An arginine stands on a helix of our target, its long, positively charged side chain beside a small hydrophobic patch of leucine and alanine. The target is an archaeal DsbA, a disulfide bond formation protein, and the binder is an 87-residue minibinder. Nothing here has been measured: every structure and every outcome is a prediction.

Here is the target: MNDPTRRAVLASGTALFGAGCLGGSGGDGGGGGGSGSDDTPTLADHPVGQHLAAQPRLGPDPAEATATIVAFEDPSCPRCAAFESTTVPKIRSELVDTGQAAFVVRTVPLVYPWGDPAIHALEATYARDADAFWALFGHYFAEQDAFDADNVLDRTASFLSAETDVDAAGVVADAEAEAYADAVGIDVDAAEAADVSGTPTVFLFRDGQYRTRATGSVSFDLVTRALGL

And here is the starting binder: MYEELDGAPVRANIIFRNDDGEEVWEIEDARISFDGDDLVLSYENDNGYVSLTFSEYEQLDDKTFIAYGEGQTPFVDNRIVAEREVV

The predicted pose of the binder on its target:
């Protein structure tokens, strides 16, 4: 939805100053905080930026990107499916494909039990072929209602065999053995260090500087405005 | 601690300021809540609820909060100003 309220207030100056201009400027958070720009964690120093080069990514290297979007997602999360169907396509076409932003995914098992084996399968797939990872990742959301704890790995193998060139049986064997538990743990640890308790949660960085985080029904307009794009 | 204000209905302005100017989103029906020391602003868009979390905030008067986006500079800040409705 376009936000018509947004257009009506582009002239600014309405409720914008009431709090900030009067007693609000005396509030320590805005005034001397000093911790703003100089103490703001860079992507490299932020918990969500740890081991980032190892994570699935679309777009330019985060070190060279104008913007970096780090998304914590769970394949079993209905809000993540909505995010992947409504917002991520615009992120891809308008920010990633144009070279403006890197989009990086970290997977966490926070919602339904079948998400955990799916995440292990995703890591095993990523280790084999990044394109297959993105295909499988999208498949989990596109057919989300079909998955449960009893069928997730069988359905994963069927998809990988039909739509990719990776060793589907090997992926499932690795997921059952939790062969990539360390890679799964890296994302879980990043989420815990960043206090991520819900999905999707996006962390938005511009020029390596942290701007904001948002959880839930994150719109494309929120992403672009928070990033100043 | 602002526990008595947890879940309070507010009107909120989300301010996006950068080198090119300033855009304000007016959210008529939002909620503030607190998760530990963090302020959380929640509001509904066409796809459901979204929450923004802020580690720096202050109460400016009896009904008004301001929260500060991280990474603020003299030329770029993302902040909210939230006003509690008076019953």
């Amino acid at each position: 939805m376009n936000d018509p309220t947004r257009r009506a207030v582009l002239a600014s100056g309405t409720a914008l100053f009431g709090a900030g201009c009067l007693g609000g400027s005396g509030g320590d958070g805005g005034g001397g905080g000093g911790s703003g720009s100089d103490d703001t964690p860079t992507l490299a120093d932020h918990p969500v930026g740890q081991h980032l080069a190892a994570q699935p990514r679309l777009g330019p290297d985060p070190a060279e990107a104008t913007a970096t979007i780090v998304a914590f997602e769970d394949p079993s999360c209905p809000r993540c499916a909505a995010f992947e169907s409504t917002t991520v396509p615009k992120i891809r076409s308008e920010l990633v494909d144009t070279g403006q932003a890197a989009f990086v995914v970290r997977t966490v098992p926070l919602v339904y039990p079948w998400g955990d084996p799916a995440i292990h399968a995703l890591e095993a797939t990523y280790a084999r072929d990044a394109d297959a990872f993105w295909a499988l990742f999208g498949h989990y959301f596109a057919e989300q209602d079909a998955f449960d704890a009893d069928n997730v790995l069988d359905r994963t193998a069927s998809f990988l065999s039909a739509e990719t060139d990776v060793d589907a049986a090997g992926v499932v064997a690795d997921a059952e053995a939790e062969a990539y538990a360390d890679a799964v743990g890296i994302d879980v640890d990043a989420a815990e260090a960043a206090d991520v308790s819900g999905t999707p949660t996006v962390f938005l960085f511009r020029d390596g500087q942290y701007r904001t985080r948002a959880t839930g029904s994150v719109s494309f307009d929120l992403v672009t405005r928070a990033l100043g794009l | 601690m602002y526990e008595e204000l947890d879940g309070a209905p507010v009107r909120a302005n989300i301010i996006f300021r950068n080198d090119d100017g300033e855009e304000v989103w007016e959210i008529e029906d939002a909620r503030i809540s607190f998760d530990g020391d963090d302020l959380v602003l929640s509001y509904e868009n066409d796809n459901g609820y979204v929450s923004l979390t802020f580690s720096e905030y202050e109460q400016l008067d009896d009904k008004t909060f301001i929260a500060y986006g991280e990474g603020q500079t003299p030329f770029v800040d993302n902040r909210i100003v939230a006003e509690r409705e008076v019953v």

That arginine is the target's Arg225, and the patch is Leu222 and Ala226. The binder sets Phe16, Glu23 and Trp25 against this helix, while its fifth strand runs along the target from Arg213 to Val218. We make each candidate from the best design so far, the incumbent, and compare the two.

We begin with phenylalanine in place of both Glu26 and Asn45 in the binder. With these swaps applied, predicted binding is greatly reduced. Glu26, on the second strand, only grazes the target's Thr5, while Asn45, on the fourth, hydrogen bonds to the backbone of the target's Ser217. The candidate has no reliable placement, and we cannot divide the blame between the swaps.

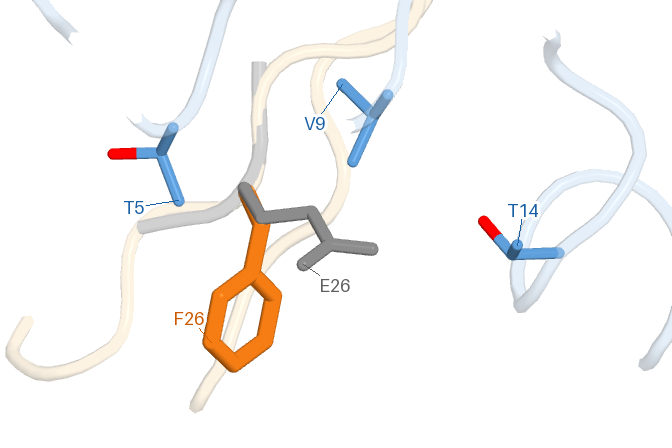
Phenylalanine in place of Glu26, overlaid on the earlier pose near target Thr5, Val9 and Thr14, with the old side chain gray, the new orange and the target's residues blue. Here and below, any dashes link polar atoms that lie close in one sampled model; the text counts only contacts that most of the models share.

Next we evaluate lysine in place of Glu23, on the binder's second strand. This candidate is predicted to bind far more weakly than the incumbent. The glutamate forms salt bridges with the target's Arg6 and Arg225. Lysine brings a positive charge to two positive partners, which is probably why no convincing complex emerges.

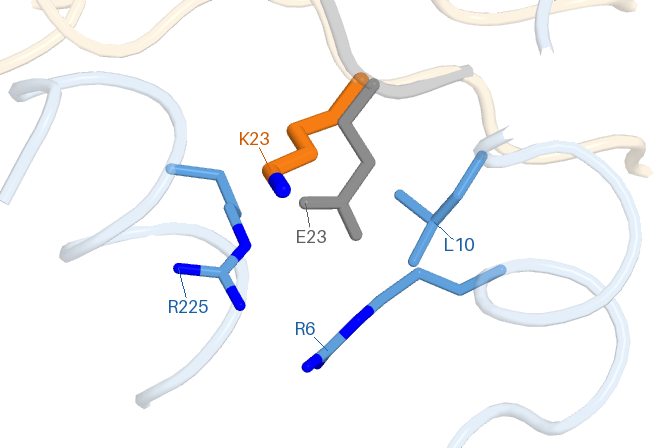
Lysine in place of Glu23, overlaid on the earlier pose with target Arg6, Leu10 and Arg225.

Now take asparagine in place of Glu23. Under this swap, computed affinity moves sharply downward. Asparagine is neutral and shorter, so it cannot keep the salt bridges, and again the binder's position is uncertain. Merely avoiding repulsion seems insufficient.

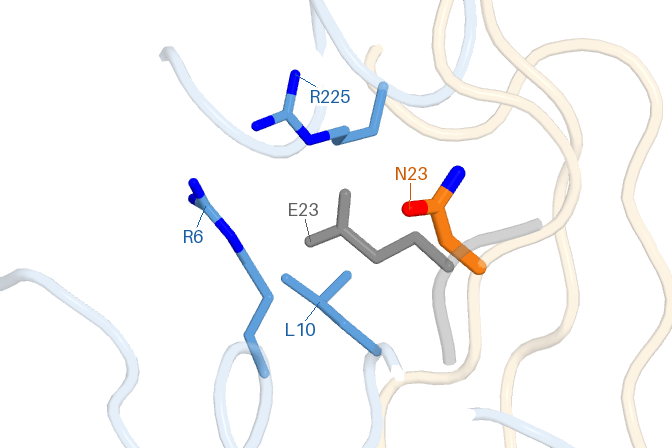
Asparagine in place of Glu23, set on the earlier pose beside target Arg6, Leu10 and Arg225.

Consider serine in place of Gly48 together with aspartate in place of Glu56, both on the binder's fifth strand. This candidate's modelled grip is far looser than before. The original residues only brush the target, at Ser217 and Ser35 respectively, and the candidate has no dependable pose. Such faint contacts do not explain the loss.

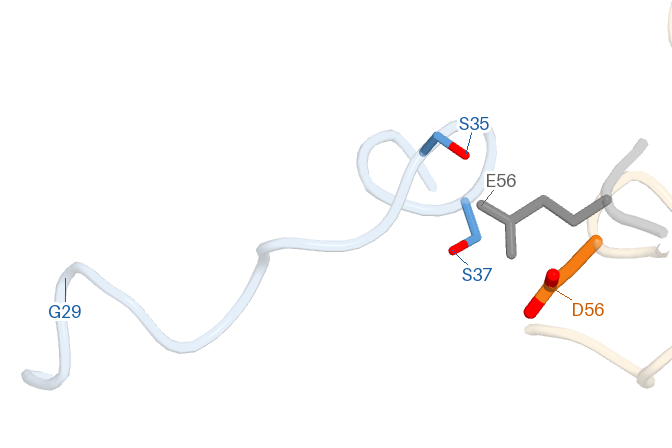
Aspartate in place of Glu56, with target Gly29, Ser35 and Ser37.

What does tyrosine in place of Glu23, with leucine in place of Val81, do to predicted binding? It reduces it severely. Val81, on the binder's seventh strand, hardly reaches the target's Leu16, and neither new residue can be placed with confidence. The swaps are not separated, but losing the glutamate's charge would fit all three replacements at position 23.

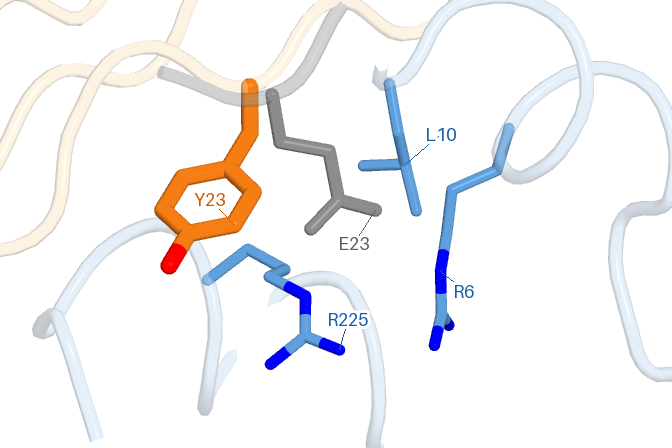
Tyrosine in place of Glu23, overlaid on the earlier pose with target Arg6, Leu10 and Arg225.

With serine in place of Asn45, binding is expected to be reduced. The shorter side chain gives up the hydrogen bond to the target's Ser217 and just skims its Asn2 and Asp3. The binder shifts: its Asp46 and Val81 gain contact with the target's Asp3 and Phe17, while its Val50 leaves the target's Val218. Serine may simply lack the reach.

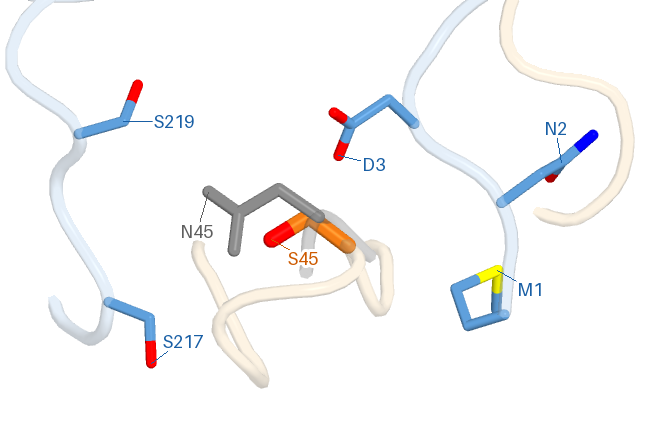
Serine in place of Asn45, with target Met1, Asn2, Asp3, Ser217 and Ser219.

We evaluate leucine in place of Phe16, on the binder's first strand. This candidate is computed to bind much more weakly than the incumbent. The ring rests against the target's Leu222, Arg225 and Ala226, whereas the leucine version finds no trustworthy position. Leucine is hydrophobic too, so the patch apparently needs the ring's size or flat face.

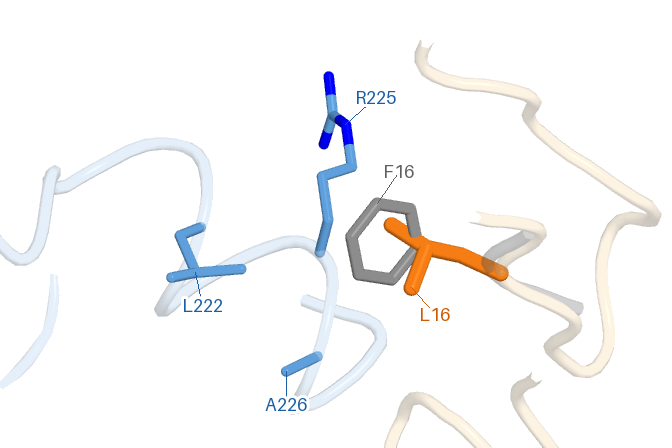
Leucine in place of Phe16, set on the earlier pose against target Leu222, Arg225 and Ala226.

Under the next swap, methionine in place of Asn45, predicted affinity moves steeply downward. No reliable complex is available to inspect, but methionine has no side-chain hydrogen bond donor, so losing the link to the target's Ser217 is a plausible cause.

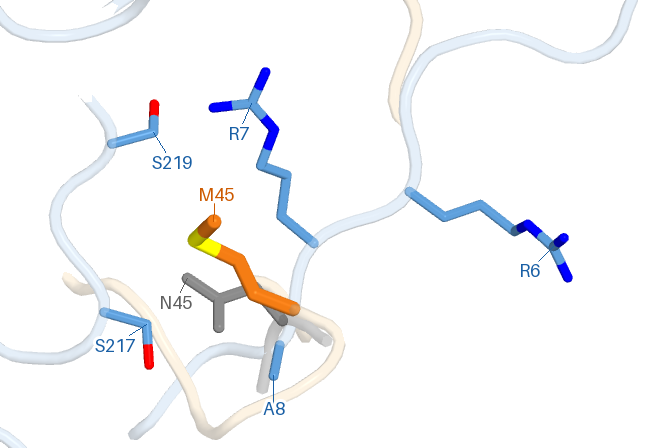
Methionine in place of Asn45, with target Arg6, Arg7, Ala8, Ser217 and Ser219.

Now we put glutamine in place of Asn13, on the binder's first strand. The modelled grip is tighter than before. Asparagine grazes the target's Leu16, while glutamine has no lasting contact. The pose shifts, and the binder's Trp25 comes off the target's Arg6. None of this explains the gain, but the candidate becomes the incumbent and Gln13 carries forward.

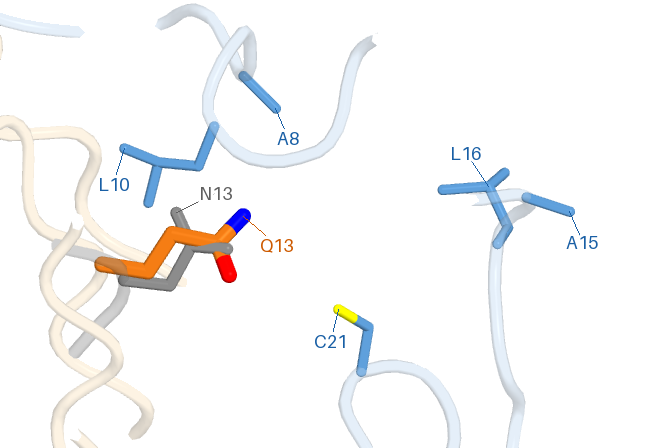
Glutamine in place of Asn13, with target Ala8, Leu10, Ala15, Leu16 and Cys21.

What glutamine in place of Asn45 does to predicted binding, relative to this new incumbent, is reduce it. Asparagine here touches the target's Asn2 and bonds to the Ser217 backbone. Glutamine, in a shifted pose, meets the target's Pro4 and bonds to Ser219 instead. The amide is the same but sits one carbon farther out, which suggests that length matters as well as polarity.

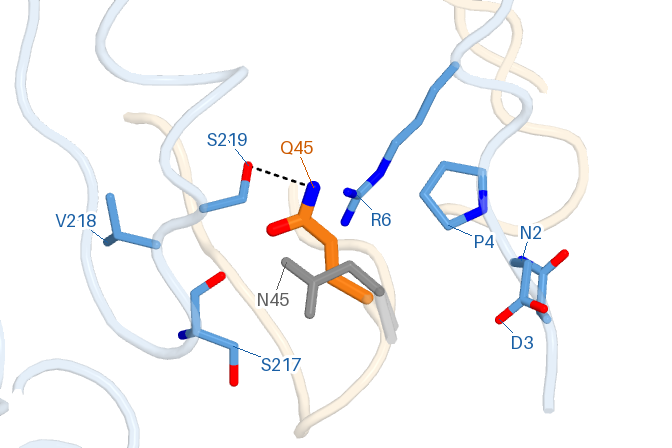
Glutamine in place of Asn45, with target residues including Asn2, Pro4, Ser217 and Ser219.

With phenylalanine in place of Tyr43, on the binder's fourth strand, computed binding is reduced. Tyrosine lightly touches the target's Asp3 and Leu222; phenylalanine holds no steady contact, and the binder moves. The hydroxyl may help position this strand, though contacts so slight leave the reason open.

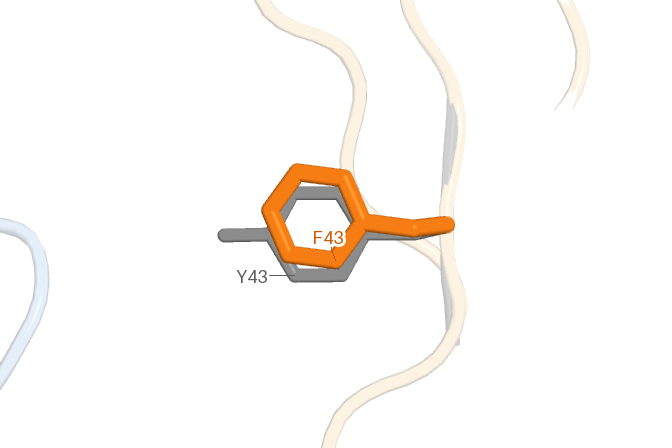
Phenylalanine in place of Tyr43, with the old binder overlaid on the new pose and no target residue near enough to draw.

We evaluate leucine in place of Gly48. This candidate is predicted to bind far more weakly than the incumbent. Glycine sits at the fringe of the target's Ser217, and with leucine no credible pose appears. Tight space, or a backbone shape that favors glycine, could account for both this result and the earlier candidate carrying serine here.

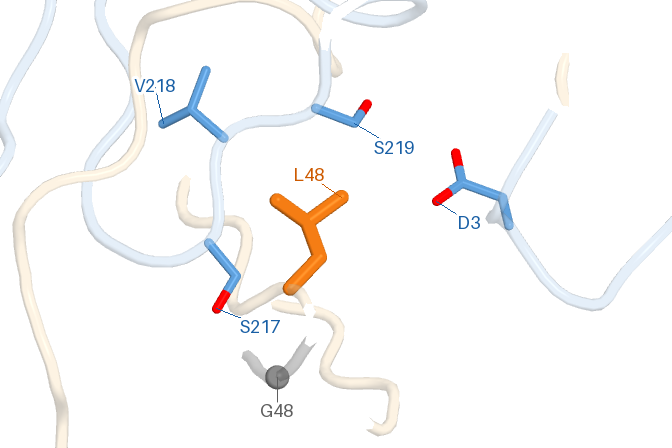
Leucine in place of Gly48, overlaid on the earlier pose with target Asp3, Ser217, Val218 and Ser219.

Take glycine in place of Glu26. Under this swap, modelled affinity moves downward. In the incumbent, the glutamate lies against the target's Thr5 and Arg6; after a shift, glycine only brushes Arg7. Lost packing and a more flexible strand may both contribute.

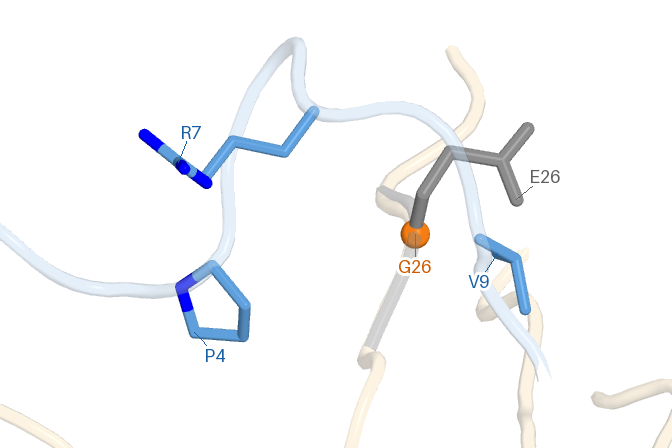
Glycine in place of Glu26, with the old binder overlaid on the new pose near target Pro4, Arg7 and Val9.

Next comes isoleucine in place of Thr53, on the binder's fifth strand. The predicted grip is hardly tighter or looser than before. Both residues lean on the target's Arg213, and isoleucine adds a hydrogen bond between the backbones. As the pose adjusts, the binder's Gln13, Val24 and Trp25 pick up the target's Phe17, Arg7 and Arg6, respectively. These added contacts bring no clear advantage, so we keep threonine.

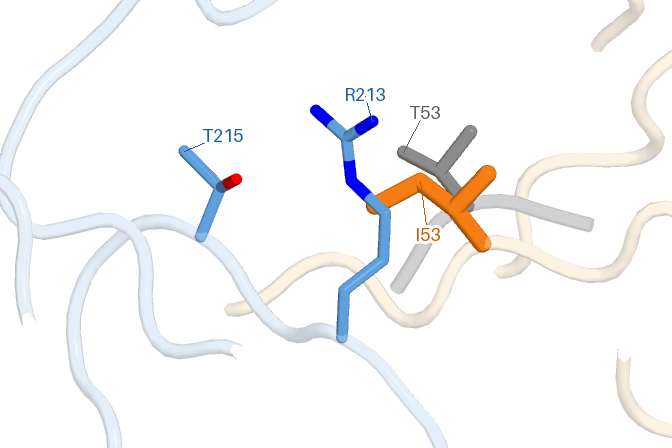
Isoleucine in place of Thr53, with target Arg213 and Thr215.

What does glutamate in place of Phe75, in a binder loop, do to computed binding? It improves it. The ring scarcely meets the target's Arg211, and glutamate has no steady partner. The binder shifts, bringing its Asp46 to the target's Met1 and Asn2, and its Asn78 against Ala226. Perhaps a charged residue suits this loop better than an underused hydrophobic ring. Glu75 joins the incumbent.

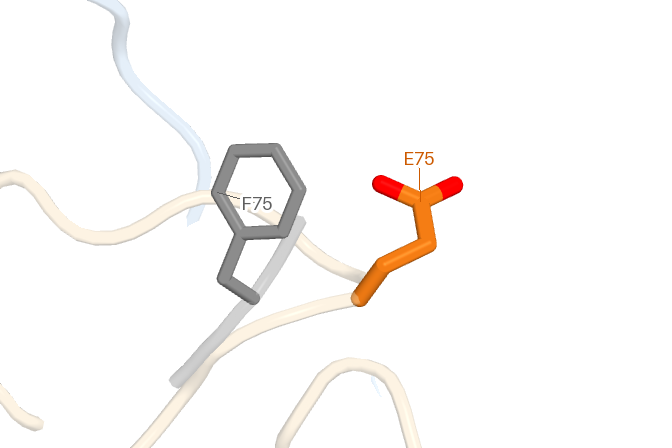
Glutamate in place of Phe75, with the old binder overlaid on the new pose and no target residue within drawing range.

With glutamate in place of Tyr49 and valine in place of Arg84, binding is predicted to be enhanced. Position 49, on the fifth strand, keeps its backbone hydrogen bonds to the target's Ser217, while position 84, on the seventh, has no stable contact before or after. In the shifted pose, the binder's Ile80 settles against the target's Thr212 and Ala226, its Asp46 leaves Met1 and Asn2, and its Gln13 loses a contact it had acquired with Leu16. We cannot credit either swap alone, and both carry forward.

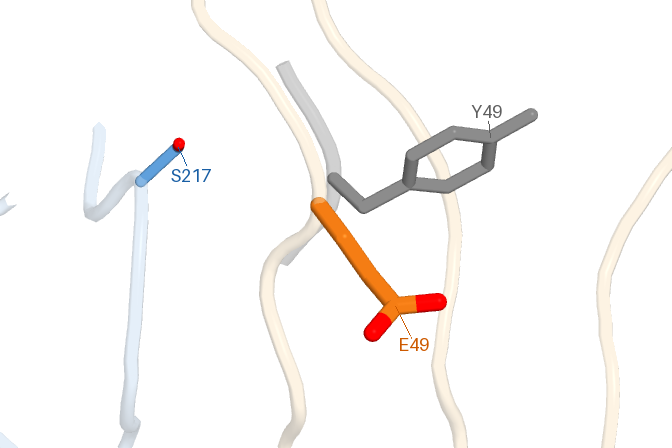
Glutamate in place of Tyr49, with target Ser217.

We evaluate methionine in place of Glu83, on the binder's seventh strand. This candidate is expected to bind about as strongly as the incumbent. Glutamate has no regular partner, whereas methionine rests on the target's Phe17. The pose shifts, and the binder's Gln13 and Ile15 reach the target's Phe17 and Leu16. That surface seems to offer little net reward, and the incumbent stays.

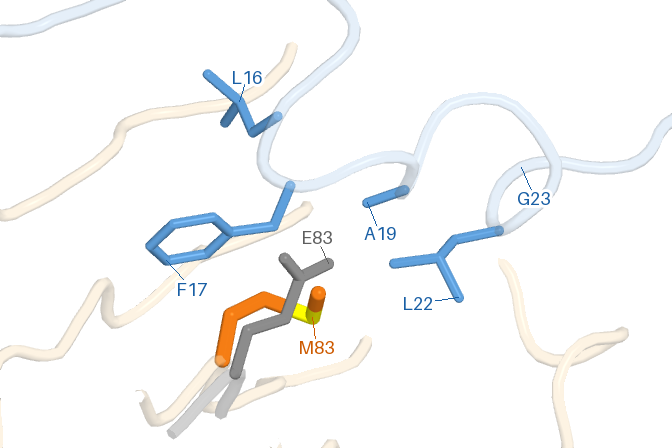
Methionine in place of Glu83, with target Leu16, Phe17, Ala19, Leu22 and Gly23.

The best design overall therefore carries Gln13, Glu49, Glu75 and Val84. It is predicted to bind far better than the start, with a confidently modelled interface.

Here is its sequence: MYEELDGAPVRAQIIFRNDDGEEVWEIEDARISFDGDDLVLSYENDNGEVSLTFSEYEQLDDKTFIAYGEGQTPEVDNRIVAEVEVV

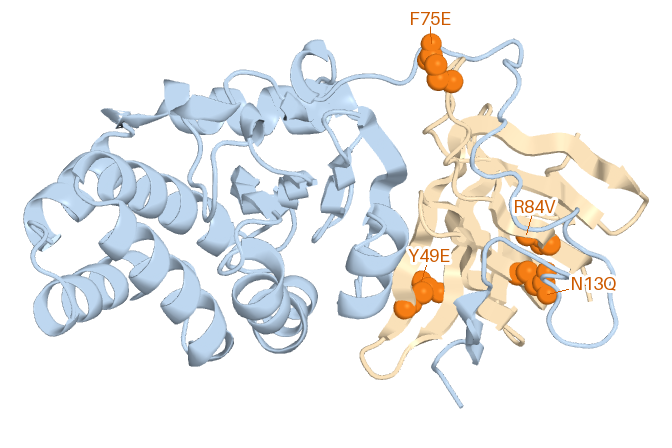
The whole final complex, with the target pale blue, the binder pale orange and the side chains that differ from the start as orange spheres.

So what does this target want? At its helix, the predictions favor an aromatic ring at binder position 16, covering Leu222, Arg225 and Ala226, and a glutamate at position 23 to pair with Arg225. The binder's Trp25 and Leu52 add hydrophobic packing, though neither is varied here. Beside the target's Ser217, they favor asparagine at 45 and glycine at 48, with tyrosine retained at 43.

Backbone hydrogen bonds carry much of the remaining modelled interface: binder residues 49, 51 and 53 pair with the target's Ser217, Thr215 and Arg213, and residues 24 and 26 with its Arg7 and Thr5. Position 49 accepts tyrosine or glutamate, and 53 accepts threonine or isoleucine. At the margins, glutamine at 13 and glutamate at 75 are favored for reasons the contacts leave unclear.

The predictions argue against removing or reversing the charge at 23, shrinking the side chain at 16, altering the reach or polarity of 45, adding bulk at 48 and putting glycine at 26. They also caution against judging a swap by its added contacts alone.